Client: My target is a plasmid stabilization system protein from Conexibacter: MPEIRVAAAAAEDLRELILTHELPPDTPQRVAGRLSPLRRFPKLGPALDGRWAGTRYVLGPWSWLVIVYEYDASADVVTVLTMRDARRVDAPTSS

The starting binder is a nanobody: QVQLQESGGGLVQAGSSLRLACAATGSISSIDQMGWYRQAPGKQRGMVAIIQKDGGTFYADSVKGRFTISRDNAKNTVYLQMNSLKPEDTATYYCHANSVSSSGDGLYSSDYWGQGTQVTVSS

Predicted structure:
Amino acid sequence: MPEIRVAAAAAEDLRELILTHELPPDTPQRVAGRLSPLRRFPKLGPALDGRWAGTRYVLGPWSWLVIVYEYDASADVVTVLTMRDARRVDAPTSS
Amino acid sequence: QVQLQESGGGLVQAGSSLRLACAATGSISSIDQMGWYRQAPGKQRGMVAIIQKDGGTFYADSVKGRFTISRDNAKNTVYLQMNSLKPEDTATYYCHANSVSSSGDGLYSSDYWGQGTQVTVSS
């Protein structure tokens, strides 16, 4: 049964998103719920490509929240690497 | 752009079956996965079943063994076969599709929702 680890950068990403997006106080519990299936199916998340090759993703409690992880099959460890607001940027405003 | 159109909902008695369909049109070649979510009044929208581009499937524990998700690639349509329906399955069922693309270090999700179809299971 795989171990799930959360990198410090991913925990910080989540904390920042909670503040900037005014997310509910139970957001960490909701995120944990989206990660729990990886204990049984560590390859559940679709694979990413490009500079993200070797990683996978699951969507968070909201589909704009992308949770990026890797699975090390030899150690049987899932590591959550980062959490991103993956919405497309609207037309740019002047700086 | 992707449009999703659900069909197949209705009012049935407990123990009956229904088959939901979700037809996808538009830029469907980029979709990583499709699935069904449901929402009963006063509850949050929850996942029911997902089918991935490679054919992998995942089910909520509450529907395992009763519901089957499938895909017809020729019709760009995803189905949810719902057997042994219970009153607890009463909800609006939404079709969902999503993808994540990368550009440099950026990640960009696209997600699409149907308008929903009502399933009501009476005892």

Where do they meet?

Consultant: The target offers strand residues such as Tyr57, Leu59 and Val66, loop residues including Leu44, Pro46, Leu48 and Trp52, and an arginine-rich stretch from Arg84 to Arg88. Numbering is sequential along each chain, not by an antibody scheme. Every structure and outcome here is computed, with no laboratory measurement behind it.

Client: The binder's Asp32, in CDR1, rests against target Pro46 and Tyr57 and hydrogen-bonds to the tyrosine. Would Asp32Glu make a stronger or a weaker candidate?

Consultant: Weaker, by prediction, so the starting design remains the incumbent, our best so far. No reliable pose emerges. Since the charge is unchanged, the extra length may be the trouble.

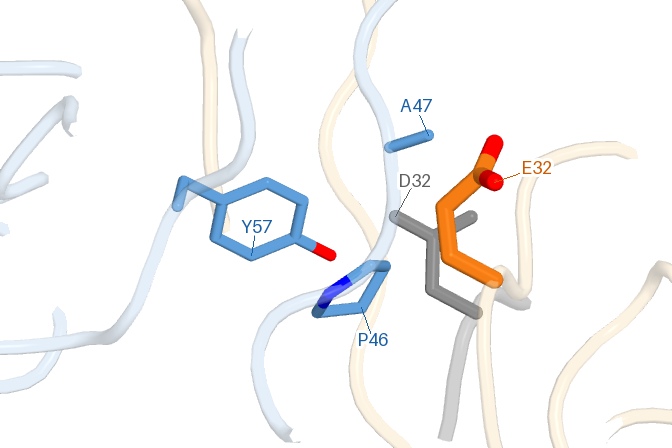
Asp32Glu beside target Pro46 and Tyr57, with the old side chain gray, the new one orange and target residues blue. Each close-up shows one of several predicted models, with close polar atoms joined by dashes; the text follows the consensus of the predictions, so the two can differ.

Client: Asn98 in CDR3 hydrogen-bonds to target Tyr57 and touches Leu59. Should we expect Asn98Asp to improve the binder?

Consultant: No, expect a steep decline. The candidate cannot be placed with confidence. Aspartate is about the same size, but it cannot donate a hydrogen bond, and its charge may be costly beside leucine.

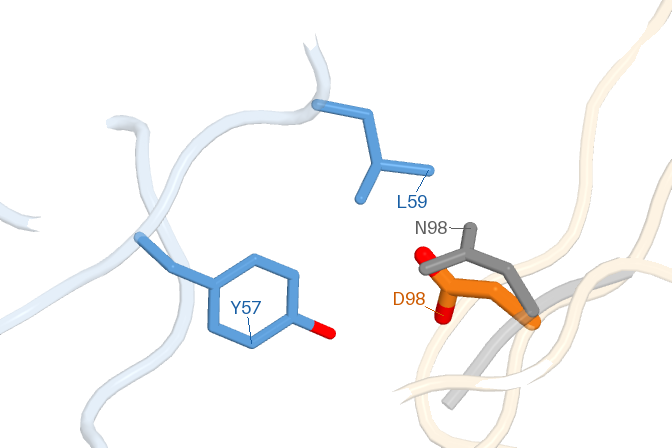
Asn98Asp overlaid on the earlier pose, with target Tyr57 and Leu59.

Client: Gly106 in CDR3 just grazes target Trp52. After Gly106Trp, how well does the nanobody bind?

Consultant: Less well than before, the prediction suggests. It docks differently, and the new tryptophan finds no consistent partner. Perhaps the loop needs glycine's small size or flexibility.

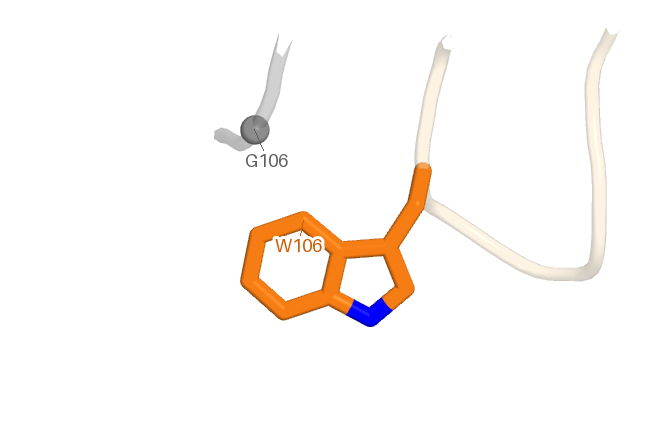
Gly106Trp, with the old binder overlaid on the new pose and no target residue near enough to draw.

Client: The binder's Leu107 nestles against target Leu48 and Trp52. How does Leu107Ile compare with the incumbent?

Consultant: It is predicted to bind more weakly. Isoleucine keeps Trp52 but loses Leu48. Both side chains are equally large and hydrophobic, so branching nearer the backbone probably spoils the fit.

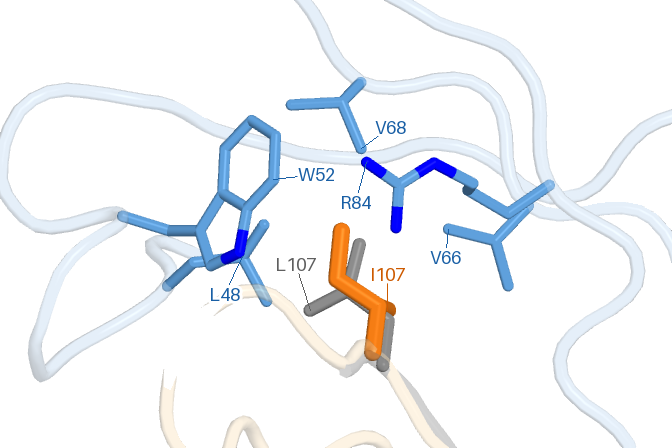
Leu107Ile among target Leu48, Trp52, Val66, Val68 and Arg84.

Client: Asp111 in CDR3 lies against target Ser63. Does Asp111Tyr leave binding intact?

Consultant: Yes, predicted binding is essentially untouched, and the incumbent stays. Tyrosine leans on target Arg87 instead, apparently trading one contact for another of similar worth.

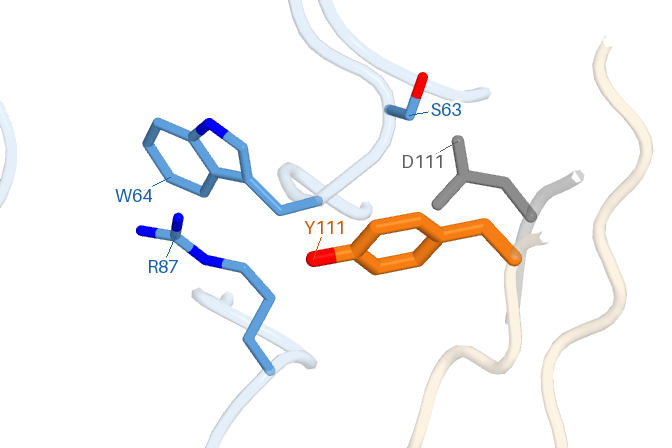
Asp111Tyr with target Ser63, Trp64 and Arg87.

Client: Phe58 in CDR2 contacts target Pro37 and Leu44. True or false: Phe58Gln would impair recognition?

Consultant: True, as modelled. The pose shifts, glutamine hydrogen-bonds to target Tyr57 and touches it and Leu59, and binder Asp32 loses its packing. A polar amide seems a poor replacement for a ring on that nonpolar patch.

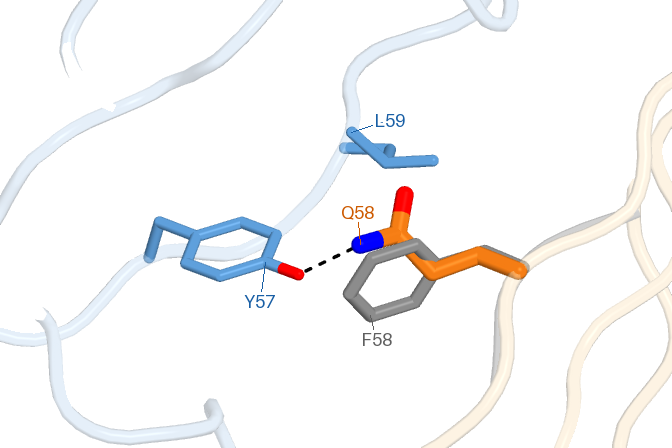
Phe58Gln near target Tyr57 and Leu59, with the old binder overlaid on the new pose.

Client: In CDR3, Gly104 brushes target Arg51 and Trp52, while Ser109 hydrogen-bonds to the backbone of target Ser63 and pairs backbone to backbone with Ala86. Is Gly104Val/Ser109Leu stronger or weaker?

Consultant: Weaker, it seems from the prediction. In a shifted pose, valine hardly reaches Arg51, while leucine meets target Leu59 and pairs its backbone with Arg87 and Val89. Binder Ser102 and Leu107 gain contacts, but Asp105 and Tyr108 lose their holds on target Arg84 and Arg88. The altered backbone pairing may be costly, though neither substitution can be blamed alone.

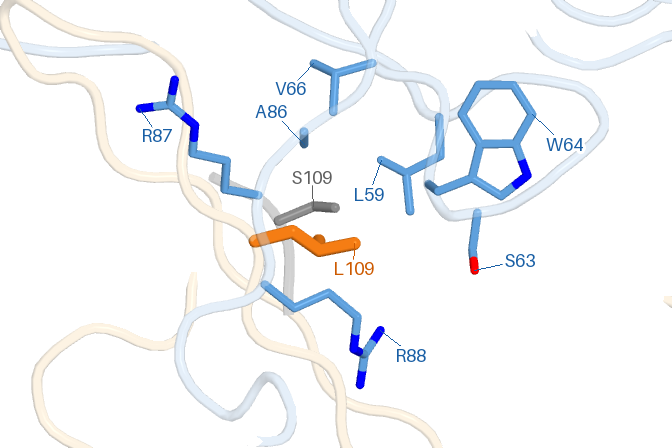
Ser109Leu with target Leu59, Ser63, Ala86 and Arg87.

Client: Gly56 in CDR2 has no lasting contact with the target. If we introduce Gly56Ser, should we expect improvement?

Consultant: Yes, a large improvement is expected, and this becomes the incumbent. Serine has no lasting contact either, so its contacts do not explain the gain. It might steady the loop, but that is conjecture.

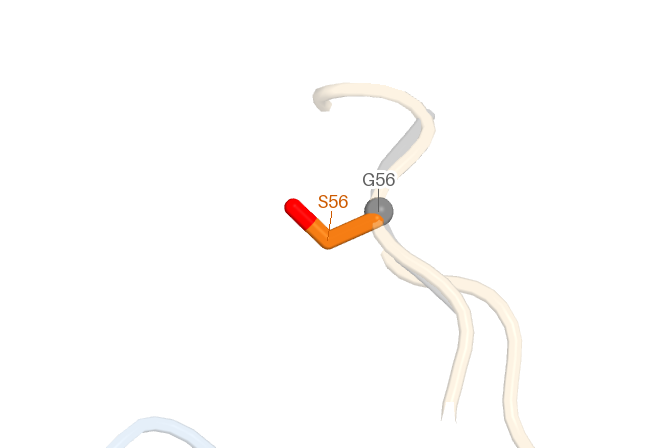
Gly56Ser, with the old binder overlaid on the new pose and no target residue within drawing range.

Client: With Ser56 carried forward, binder Ser109 still bonds to the target backbone at Ser63 and Ala86. How well does Ser109His bind?

Consultant: Far less well, according to the prediction. Histidine keeps both bonds and presses against target Leu59 and Ser63. However, binder Asn98 and Asp111 lose their packing on those same residues, and Val100 loses a backbone hydrogen bond to target Tyr57. The larger side chain probably crowds its neighbours.

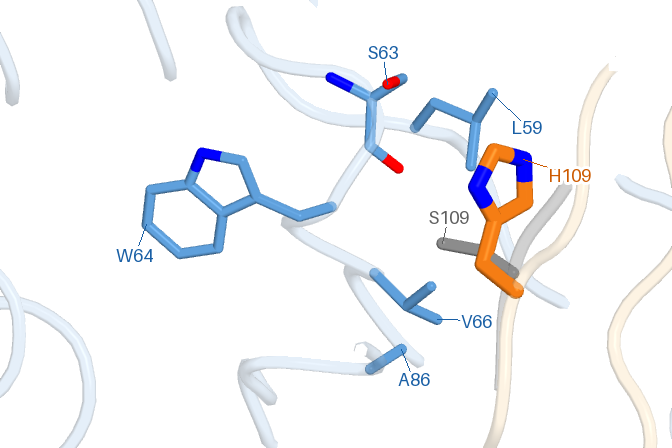
Ser109His with target Leu59, Ser63 and Ala86.

Client: Binder Phe58 now sits against target Phe41, Lys43 and Leu44, and binder Val100 against Leu48 and Tyr57, with that backbone bond. Describe Phe58Leu/Val100Leu relative to the incumbent.

Consultant: Its computed binding is much weaker, with no trustworthy pose. Both positions stay hydrophobic, so shape presumably matters at one or both.

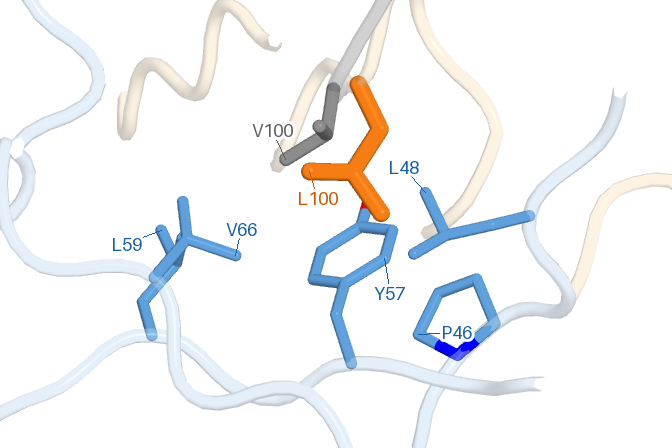
Val100Leu overlaid on the earlier pose, with target Leu48, Tyr57 and Val66.

Client: Gln52 in CDR2 hydrogen-bonds to the target backbone at Lys43 and Leu44. Does Gln52Leu leave binding intact?

Consultant: Yes, and predicted binding improves, so Leu52 joins Ser56 in the incumbent. Leucine gives up those bonds and settles against target Pro46, while binder Val100 loses its backbone bond to Tyr57. Covering the proline ring may be worth more than polar bonds that water could equally supply.

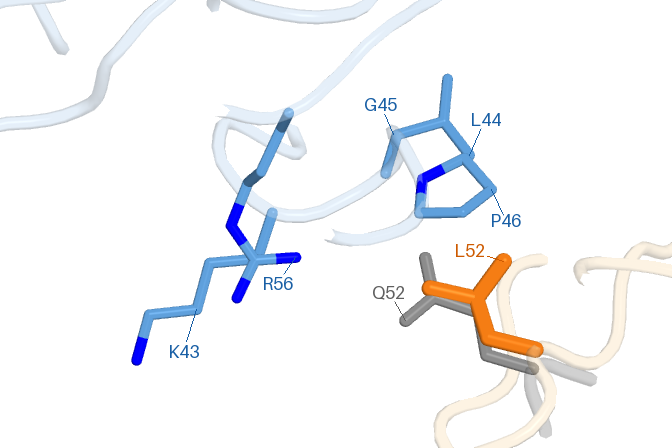
Gln52Leu beside target Lys43, Leu44 and Pro46.

Client: Binder Asn98 still engages target Tyr57 and Leu59, and binder Tyr108 lies along Arg88. True or false: Asn98Lys/Tyr108Leu would impair recognition?

Consultant: True, and the predicted loss is large. Leucine keeps the Arg88 contact, while lysine touches target Pro46, Tyr57 and Leu59 without the hydrogen bond. I suspect that missing bond and a charge on a nonpolar surface, but the pair does not isolate the cause.

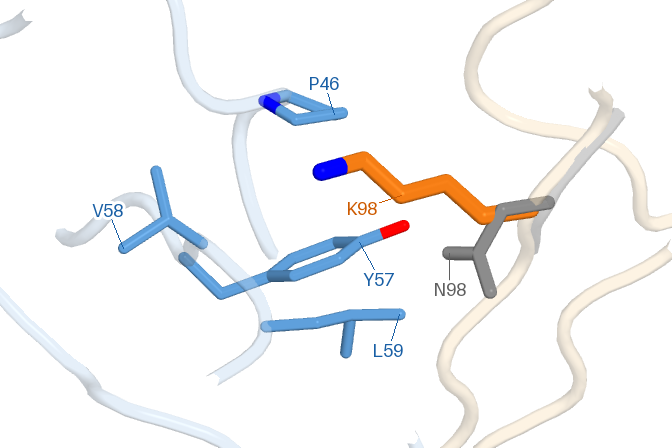
Asn98Lys with target Pro46, Tyr57 and Leu59.

Client: Binder Asp32 touches target Pro46 and bonds to Tyr57, and binder Asp111 touches Ser63. Would Asp32Asn/Asp111Glu be stronger or weaker?

Consultant: Stronger, as computed, and both substitutions enter the incumbent. Asparagine retains aspartate's contacts, and glutamate reaches target Leu59 as well as Ser63. Elsewhere, binder Gln33 gains a hydrogen bond to target Leu44's backbone, binder Leu52 meets that leucine too, and framework Met47 meets target Phe41. Neutrality at 32, extra reach at 111, or both could be responsible.

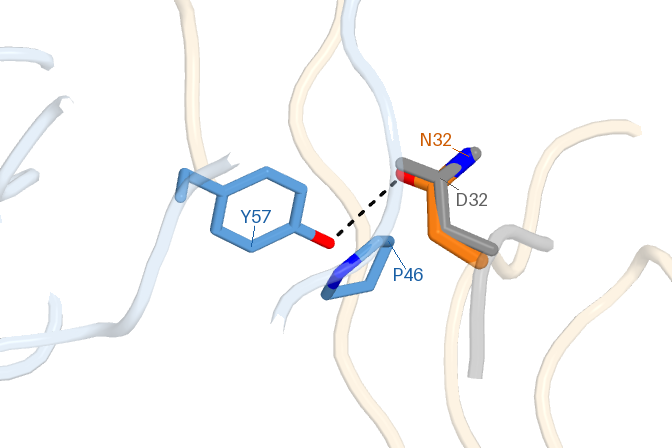
Asp32Asn beside target Pro46 and Tyr57.

Client: Binder Val100 now fits against target Leu48, Tyr57 and Val66, with its backbone bond to Tyr57 restored. Should we expect Val100Tyr to help?

Consultant: No, expect a sharp decline. Tyrosine keeps Leu48 and Tyr57 and hydrogen-bonds to target Asp49, but loses Val66 and the backbone bond. Binder Ser102 loses its own bond to Asp49, and binder Leu52 and Leu107 each shed a contact. The ring is probably too bulky for this spot.

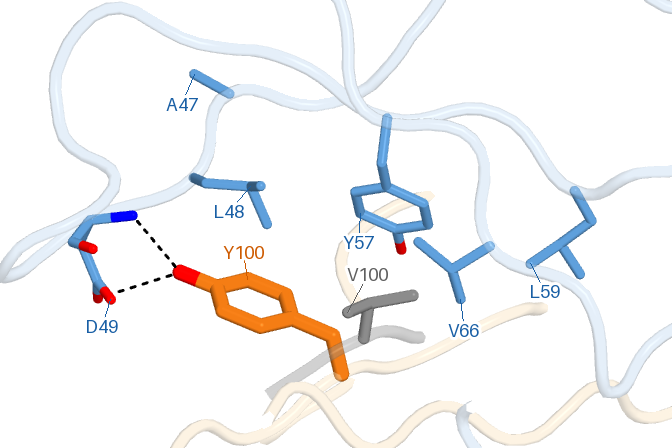
Val100Tyr among target Leu48, Asp49, Tyr57 and Val66.

Client: The incumbent's Tyr108 rests on target Val89. After Tyr108Arg, how well does it bind?

Consultant: About as well as before, by prediction, so the substitution is not kept. Arginine only skims target Ala86, Arg88 and Val89, which suggests that the tyrosine's packing contributes little.

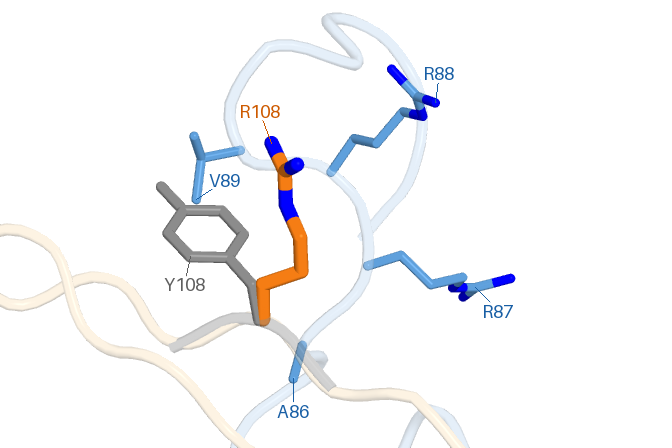
Tyr108Arg near target Ala86, Arg88 and Val89.

Client: Binder Phe58 still contacts target Phe41, Lys43 and Leu44. How does Phe58Glu compare with the incumbent?

Consultant: It is expected to bind far more weakly, and no dependable pose appears. Despite the nearby lysine, a carboxylate is unlikely to replace aromatic packing against phenylalanine and leucine.

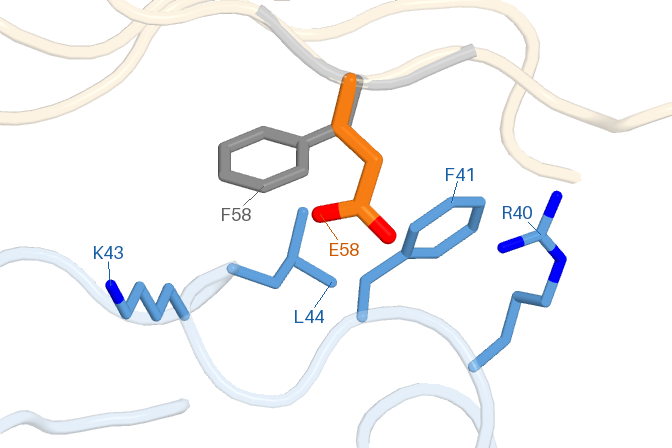
Phe58Glu overlaid on the earlier pose, with target Arg40, Phe41, Lys43 and Leu44.

Client: Binder Leu52 covers target Leu44 and Pro46, while binder Asn98 bonds to Tyr57 and touches Leu59. Does Leu52Gln/Asn98His leave binding intact?

Consultant: No, it impairs predicted binding. Glutamine recovers its bonds to the target backbone, and histidine keeps asparagine's contacts while adding packing against Pro46 and Tyr57. Binder Ser101 gains a hydrogen bond to target Arg88, but binder Gln33, Val100 and Ser102 each lose one. Undoing the helpful leucine may explain the decline, leaving histidine's own effect uncertain.

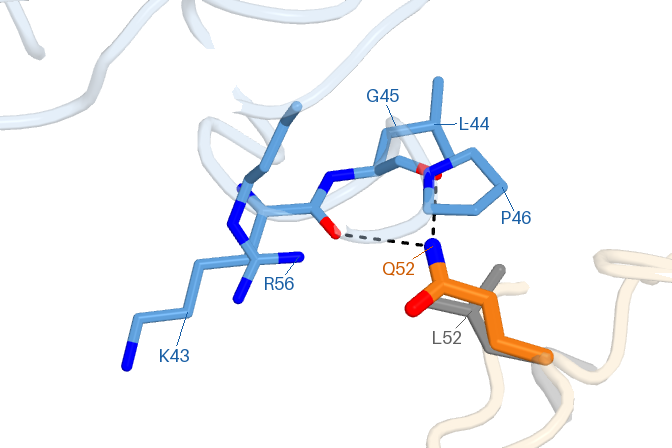
Leu52Gln beside target Lys43, Leu44 and Pro46.

Client: Which design comes out best overall?

Consultant: Asp32Asn/Gln52Leu/Gly56Ser/Asp111Glu, which has a confidently modelled interface and is predicted to be far better than the start: QVQLQESGGGLVQAGSSLRLACAATGSISSINQMGWYRQAPGKQRGMVAIILKDGSTFYADSVKGRFTISRDNAKNTVYLQMNSLKPEDTATYYCHANSVSSSGDGLYSSEYWGQGTQVTVSS

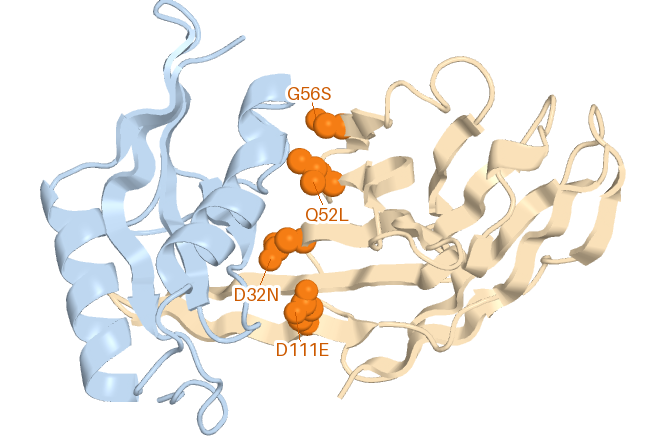
The final complex, with the target pale blue, the binder pale orange and side chains that differ from the start as orange spheres.

Client: So what does this target want from a binder?

Consultant: Around target Tyr57, the predictions favor compact, neutral binder residues: Asn32 and Asn98 for hydrogen bonds, and Val100 for close packing. The target's Phe41, Leu44 and Pro46 suit an aromatic Phe58 and a hydrophobic Leu52, while its Leu48 and Trp52 suit leucine at binder position 107. Near target Ser63, they favor a small Ser109 alongside Glu111, although the gain with Glu111 is inseparable from Asn32. Binder Ser56 is strongly favored without a steady contact, and position 108 appears more forgiving.

They argue against charge at 98, extra length at 32, bulk at 100, 106 or 109, and loss of the ring at 58. A new contact is not enough on its own, since several larger side chains gain one while their neighbours lose theirs.